# Reading a nanobody interface with peptide-methionine (R)-S-oxide reductase

Target, a bacterial peptide-methionine (R)-S-oxide reductase or one domain of it: MKIYRKPSDEVLVKMLDEISYRVTQCNAEEKPFSSIHNRNYNEGIYVDIVTKEPLFSSRCKLFTNCGWPSFSATISDDAVREFTHNICGFKFVEVRSKFGNSHLGHLFNDGPKEAGGMRYCINGAALKFVAKEDLVKEGYGEYLSFFH

Starting binder, a 125-residue nanobody: EVQLVESGGGLVEAGGSLRLSCVASGLTSSINAMAWFRQVPGQEREFVSHISRDGGYTYYADSVKGRFTISRDNAKNAMYLQMNELKPDDTAVYYCAATPRGLPGSTETGRYAFWGQGTQVTVSS

Computed backbone of the complex, before any changes:
Amino acid sequence: MKIYRKPSDEVLVKMLDEISYRVTQCNAEEKPFSSIHNRNYNEGIYVDIVTKEPLFSSRCKLFTNCGWPSFSATISDDAVREFTHNICGFKFVEVRSKFGNSHLGHLFNDGPKEAGGMRYCINGAALKFVAKEDLVKEGYGEYLSFFH
Amino acid sequence: EVQLVESGGGLVEAGGSLRLSCVASGLTSSINAMAWFRQVPGQEREFVSHISRDGGYTYYADSVKGRFTISRDNAKNAMYLQMNELKPDDTAVYYCAATPRGLPGSTETGRYAFWGQGTQVTVSS
């Protein structure tokens, strides 16, 4: 099992641009339609910009007009942690990365029924894309089988 | 614990203008983004516009862009929709809505925890 270690906050401030820091560390949300990942049609995986831990596969990418990169499933069953919030009786689910504890976004149950009915609505500022062609050299060779 | 009350609806001729208001009361610290939706009987609620908590981000449905302006005054716990160049197709019940703290504004009704009762806007031809 590969382990991912979160850098210190001092390192993160230097490593991340402002929006990525605010999203992952301060629970900010990026503006809708602002991420380059919204229209990324390339095969590959999406990893946590903080720890580089794998989070989502392009095979589960949903191309919706909701304004944020969306996925029908995580890359593995335990890739993320879910936190239920209750504000004045309204419940919603926040999604955070397993190792980095980065704020990623939210989980909704309005996804395609044929894909399990779930939709991960994720801040692109929390993600780095690793193209299929780069998986092996970047240490993600185990995910190459998703793409033949 | 959070109440949203709309006002300013009414009957107006095509090409005219109306200004809707929405005042929030109660536990207003629980509110993040605010939005306007509208509904014609027998149809789902349609997104009109949303505005971020600090007013720095606004977004509009294509059908109203350029004609409607959303604004917000946090000192008064109020949101406004200035509607110009009104068309008969704008006839609907207009709802004020707000997301809870922690969720951004969206075009999707499912993110909105708080809803007003609605105000009727009727645009005659």

The site is rich in aromatic residues. The target's strands supply Ile87, Phe90, Phe92, His106, Phe108, Arg119 and Cys121, and its loops add Glu29, Lys31, Pro32, Phe33, Asn65, Cys66, Trp68, Cys88, Asn109 and Asp110. The nanobody approaches mainly through CDR3, with help from CDR2.

Every structure and outcome here is computed, and nothing is measured in a laboratory. Numbering runs sequentially along each chain, without an antibody scheme. Substitutions are always in the binder, and each variant is compared with the parent sequence, the best design so far.

## 1. p.Leu103Ile

Is a colleague right that p.Leu103Ile binds more poorly than the parent sequence?

Prediction: Yes, far more poorly.

Leu103 in CDR3 rests against the target's Phe92 and His106. With isoleucine, the complex cannot be modelled reliably. Both side chains are hydrophobic and equal in size, but isoleucine branches nearer the backbone, so shape probably matters here.

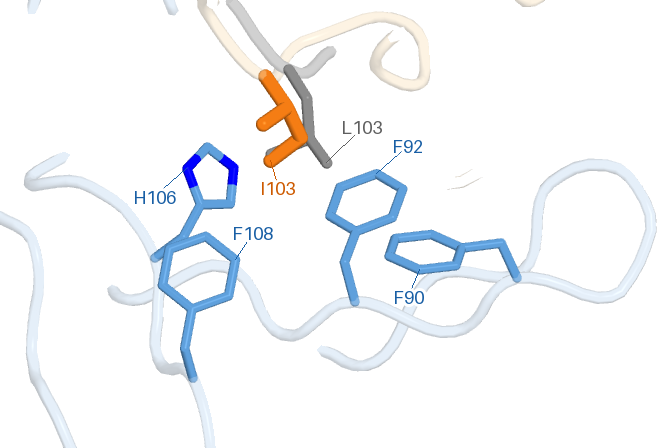
Position 103 in p.Leu103Ile, with the old side chain gray, the new one orange, and target Phe90, Phe92, His106 and Phe108 blue. The close-ups each come from a single predicted structure, whose polar contacts are dashed; the description keeps to bonds found in a majority of the models.

## 2. p.Arg101Asp and p.Leu103Ile

Is this pair expected to enhance or reduce affinity?

Prediction: Expected to reduce it greatly.

The binder's Arg101 only grazes target Ile87 and Phe92, and the variant has no dependable binding geometry. Since p.Leu103Ile does this alone, we learn only that aspartate at 101 fails to rescue it.

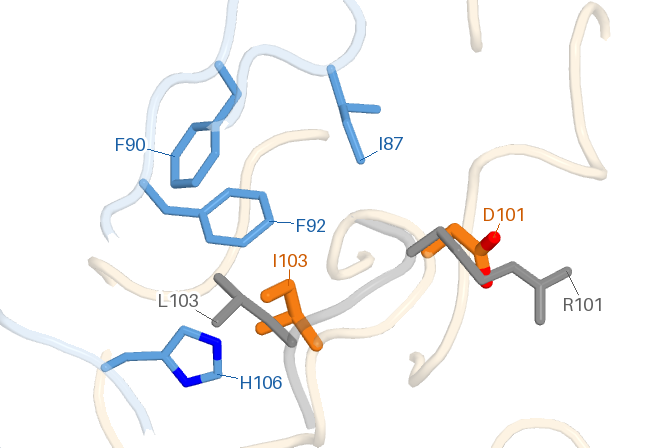
The p.Arg101Asp and p.Leu103Ile variant laid onto the parent's pose, near target Ile87, Phe90, Phe92 and His106.

## 3. p.Tyr57Lys and p.Arg111Gln

What do these substitutions do to target engagement?

Prediction: Probably much weaker engagement.

Tyr57 in CDR2 lies against target Lys31 and Pro32, whereas lysine merely brushes Lys31, a like charge. In CDR3, Gln111 keeps arginine's contact with target Phe108 and replaces an awkward positive charge near target Arg119 with a hydrogen bond.

The binder's Leu103 also reaches Phe108, but its Gly102 loses a backbone hydrogen bond to target His106, and its Glu108 trades a salt bridge with Arg119 for simple packing. The losses seem to outweigh the gains, though neither substitution can be singled out.

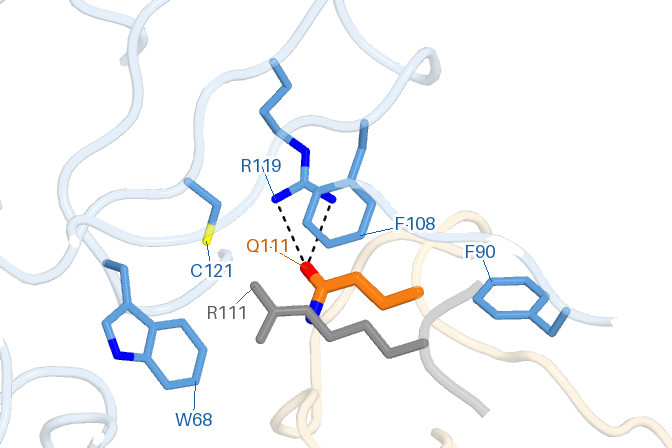
The p.Arg111Gln substitution among target Trp68, Phe90, Phe108, Arg119 and Cys121.

## 4. p.Gly105Phe

Would you agree with a colleague that p.Gly105Phe binds more poorly than the parent sequence?

Prediction: Yes, it binds more poorly.

Gly105 in CDR3 skims target Trp68. Phenylalanine settles against target Pro32, and the binder's Pro104 gains contact with target His106. These additions do not explain the decline; perhaps the loop needs glycine's backbone freedom.

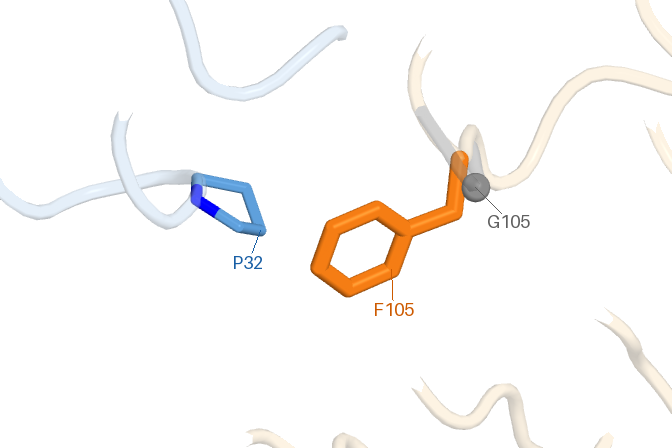
The p.Gly105Phe substitution beside target Pro32.

## 5. p.Leu103Tyr

Should p.Leu103Tyr raise or lower affinity?

Prediction: Expected to lower it sharply.

Leucine's fit against target Phe92 and His106 gives way to an uncertain placement of the binder. An aromatic ring might seem suited to such neighbors, but tyrosine, like isoleucine, probably has the wrong shape for the space.

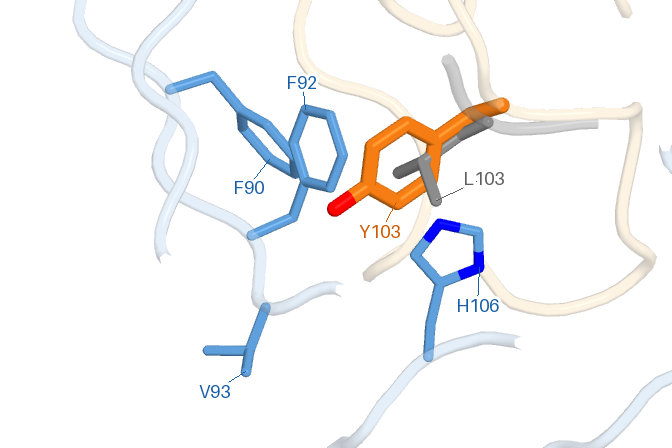
The p.Leu103Tyr variant laid onto the parent's pose, near target Phe90, Phe92, Val93 and His106.

## 6. p.Ala113Ser

What follows from p.Ala113Ser for target engagement?

Prediction: Probably far weaker engagement.

Ala113 in CDR3 sets its methyl group against target Phe90. With serine, no convincing complex emerges. A hydroxyl is costly to bury without a hydrogen-bond partner, which may be the difficulty here.

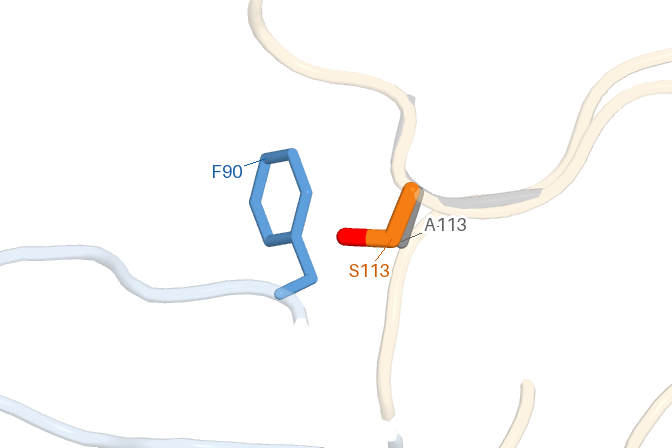
The p.Ala113Ser variant laid onto the parent's pose, beside target Phe90.

## 7. p.Leu103Gln and p.Arg111Lys

A colleague suspects this variant binds more poorly than the parent sequence. Does it?

Prediction: Yes, by a wide margin.

Glutamine puts a polar amide where leucine meets target Phe92 and His106. Lysine keeps the positive charge near target Arg119 but lacks the flat end group of arginine, the residue that lies against target Phe108. No trustworthy pose remains, and either substitution could be responsible.

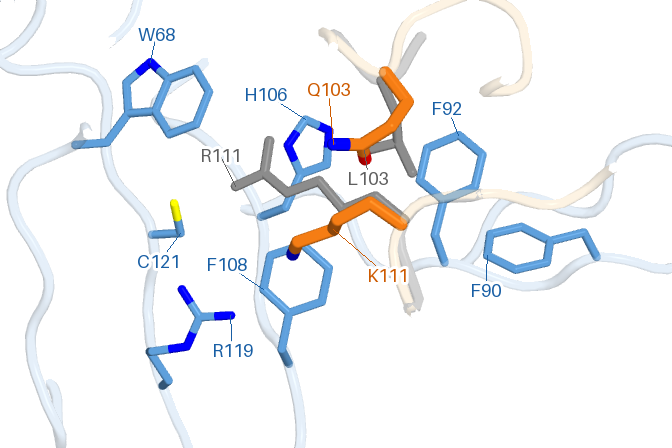
The p.Leu103Gln and p.Arg111Lys variant laid onto the parent's pose, near target Trp68, Phe92, His106, Phe108 and Arg119.

## 8. p.Arg101Glu and p.Thr107Ile

Is this CDR3 pair expected to be affinity-enhancing or affinity-reducing?

Prediction: Expected to be enhancing.

Glu101 grazes target Ile87 and Phe92 just as arginine does, despite the reversed charge. Thr107 has no steady partner, while the larger, nonpolar Ile107 reaches target Asn65. That added packing is a plausible cause, but the charge change may contribute too. Both substitutions enter the parent sequence.

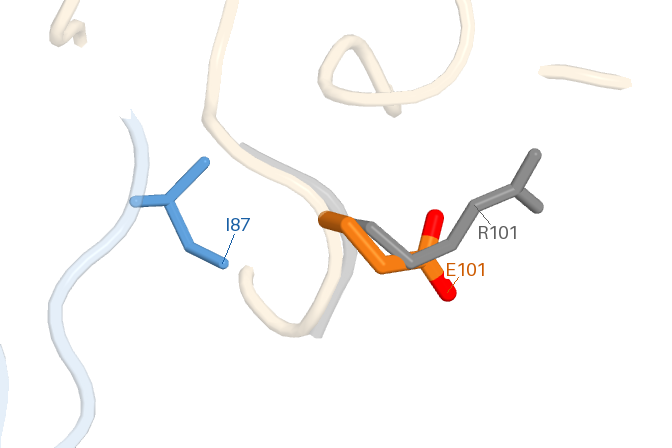
The p.Arg101Glu substitution beside target Ile87.

## 9. p.Gly102His and p.Leu103Ile

How does target engagement respond to these neighboring substitutions?

Prediction: Probably much weaker engagement.

The binder's Gly102 hydrogen-bonds through its backbone to target His106, and Leu103 leans on that histidine and on Phe92. The variant cannot be placed with confidence. A bulky side chain at 102 could crowd the bond, but p.Leu103Ile is damaging by itself, so histidine's effect stays unknown.

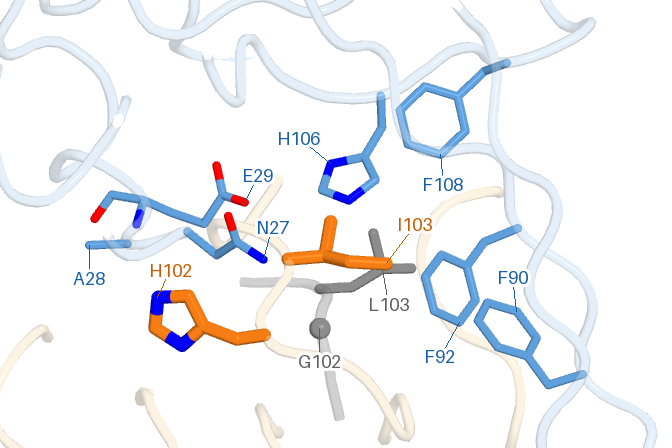
The p.Gly102His and p.Leu103Ile substitutions near target Asn27, Ala28, Glu29, Phe92 and His106.

## 10. p.Gly102Gln and p.Tyr112Val

Is it true, as a colleague thinks, that this variant binds more poorly than the parent sequence?

Prediction: Yes, much more poorly.

Glutamine adds bulk at the glycine bonded to target His106, while valine removes a CDR3 ring that lightly touches target Phe90. The binding geometry becomes unreliable. Either change might disturb the loop, and this pair cannot separate them.

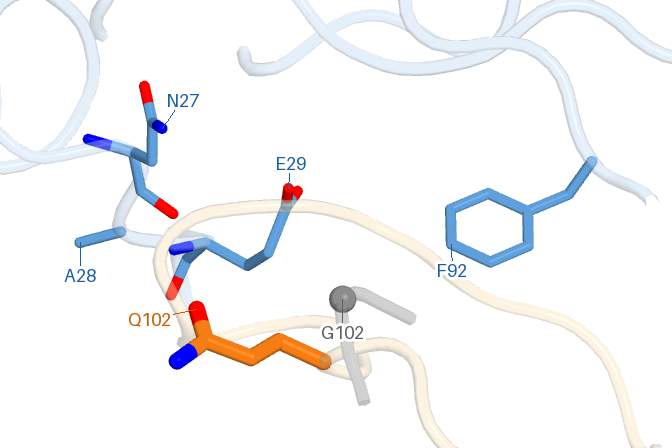
The p.Gly102Gln substitution laid onto the parent's pose, near target Asn27, Ala28, Glu29 and Phe92.

## 11. p.Ser106Ala

Do we expect p.Ser106Ala to enhance or reduce affinity?

Prediction: Expected to enhance it.

In the current parent, Ser106 of CDR3 sits against target Trp68, and alanine keeps that contact. With the partner unchanged, the likely explanation is chemical: a methyl group suits the tryptophan ring better than a hydroxyl does. The parent sequence now includes Ala106.

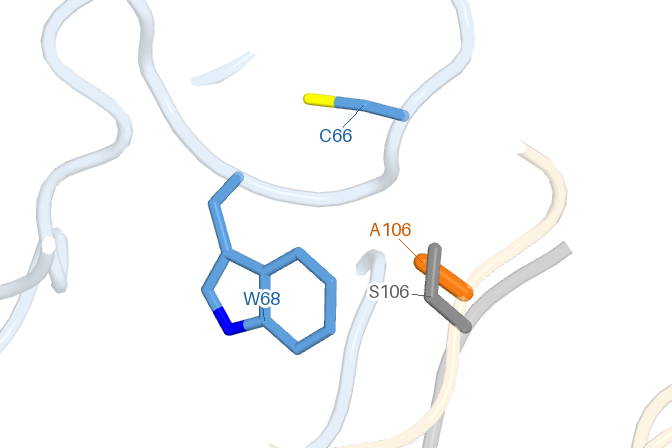
The p.Ser106Ala substitution beside target Cys66 and Trp68.

## 12. p.Tyr112Lys

What is the consequence of p.Tyr112Lys for engagement?

Prediction: Probably far weaker engagement.

The binder's Tyr112 makes only glancing contact with target Phe90, yet lysine leaves the complex without a credible pose. So slight a contact hardly explains this. The ring may support CDR3 itself, which would also fit the variant containing valine here.

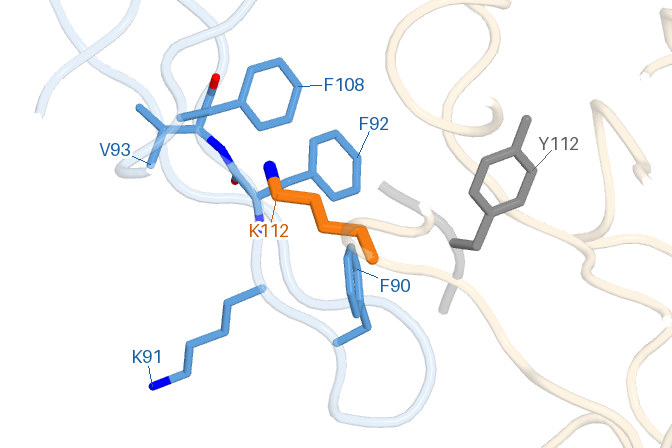
The p.Tyr112Lys variant laid onto the parent's pose, near target Phe90, Lys91, Phe92, Val93 and Phe108.

## 13. p.Ser30Gly

A colleague expects p.Ser30Gly to bind more poorly than the parent sequence. Do you?

Prediction: Yes, it binds far more poorly.

Ser30 in CDR1 brushes target Ile87 and Cys88, and glycine retains only the touch on Ile87. That small loss does not account for the size of the effect. Glycine may make the loop too flexible.

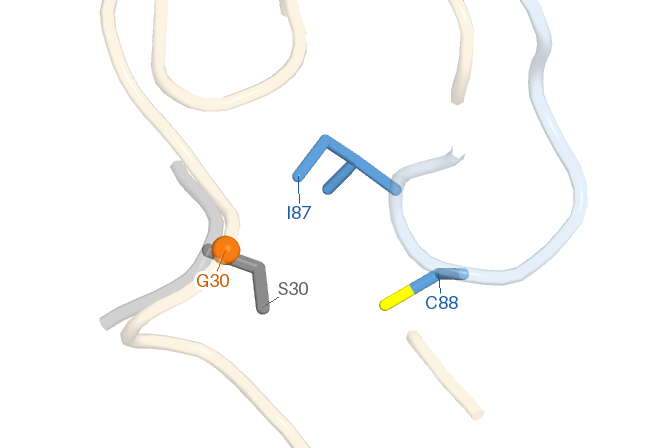
The p.Ser30Gly substitution beside target Ile87 and Cys88.

## 14. p.Pro100Phe

Is p.Pro100Phe likely to increase or decrease affinity?

Prediction: Expected to decrease it greatly.

Pro100 in CDR3 nestles among target Ile87, Phe90 and Phe92. With phenylalanine, no reliable arrangement is found. Although hydrophobic, the larger ring probably overfills this space, and it also removes proline's restraint on the backbone.

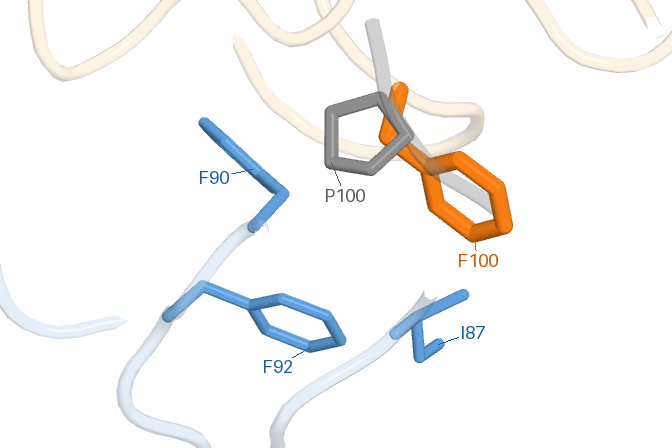
The p.Pro100Phe substitution among target Ile87, Phe90 and Phe92.

## 15. p.Tyr59Asn

What does p.Tyr59Asn mean for target engagement?

Prediction: Probably little or no change.

Tyr59 in CDR2 lies against target Phe33, which the shorter asparagine scarcely reaches. This aromatic contact therefore seems to contribute little. With no clear gain, the parent sequence keeps tyrosine.

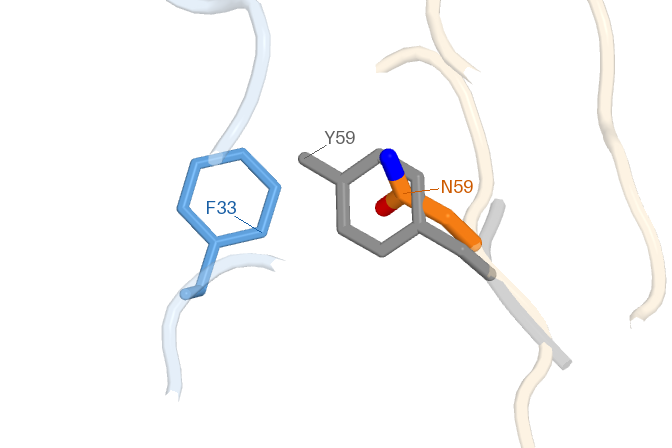
The p.Tyr59Asn substitution beside target Phe33.

## 16. p.Gly110Ile

Is a colleague right to think that p.Gly110Ile binds more poorly than the parent sequence?

Prediction: No, it binds more strongly.

Gly110 in CDR3 only skims target Phe90, whereas isoleucine presses against target Phe108 and Asp110. The binder's Leu103 also gains contact with target Phe108, and its Arg111 with target Trp68. Isoleucine appears to fill spare room and draw the loop into closer packing. It is carried forward.

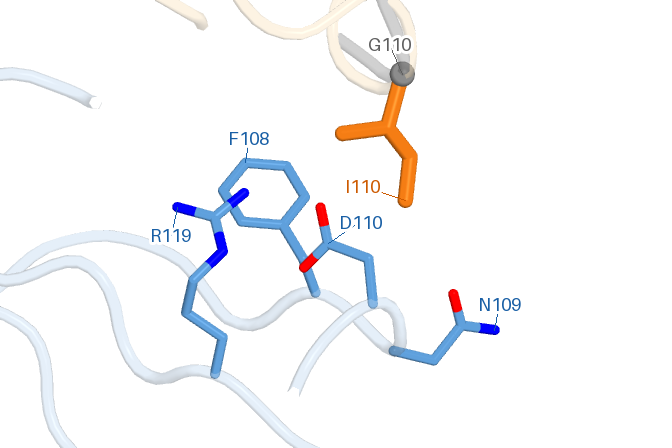
The p.Gly110Ile substitution near target Phe108, Asn109, Asp110 and Arg119.

## What this target wants from a binder

The best design overall combines p.Arg101Glu, p.Ser106Ala, p.Thr107Ile and p.Gly110Ile. Its interface is modelled with confidence, and it is predicted to bind far better than the starting nanobody.

Final sequence: EVQLVESGGGLVEAGGSLRLSCVASGLTSSINAMAWFRQVPGQEREFVSHISRDGGYTYYADSVKGRFTISRDNAKNAMYLQMNELKPDDTAVYYCAATPEGLPGAIETIRYAFWGQGTQVTVSS

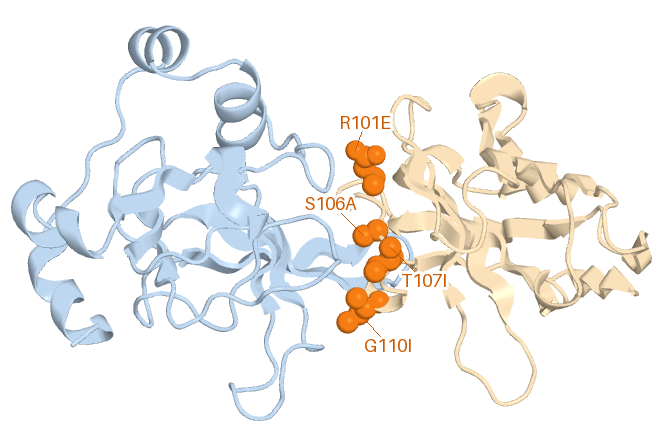
The final complex, with the target pale blue, the binder pale orange and side chains that differ from the start as orange spheres.

The predictions favor a closely fitted CDR3: compact Pro100 among target Ile87, Phe90 and Phe92, Leu103 against target Phe92, His106 and Phe108, and small, nonpolar Ala113 on target Phe90. The favored design also keeps the backbone hydrogen bond from binder Gly102 to target His106 and the salt bridge from binder Glu108 to target Arg119. Binder Tyr57 and Arg111 seem worth keeping, though neither is tested alone, while position 59 tolerates asparagine.

The predicted gains come with nonpolar side chains further along CDR3: alanine at 106 against target Trp68, isoleucine at 110 against target Phe108, and isoleucine at 107 against target Asn65, this last tested only together with Glu101.

The predictions argue against reshaping binder Leu103, putting bulky phenylalanine at 100 or 105, or adding a hydroxyl at 113. They also favor keeping binder Ser30 and Tyr112, which hardly touch the target but may hold their loops in shape.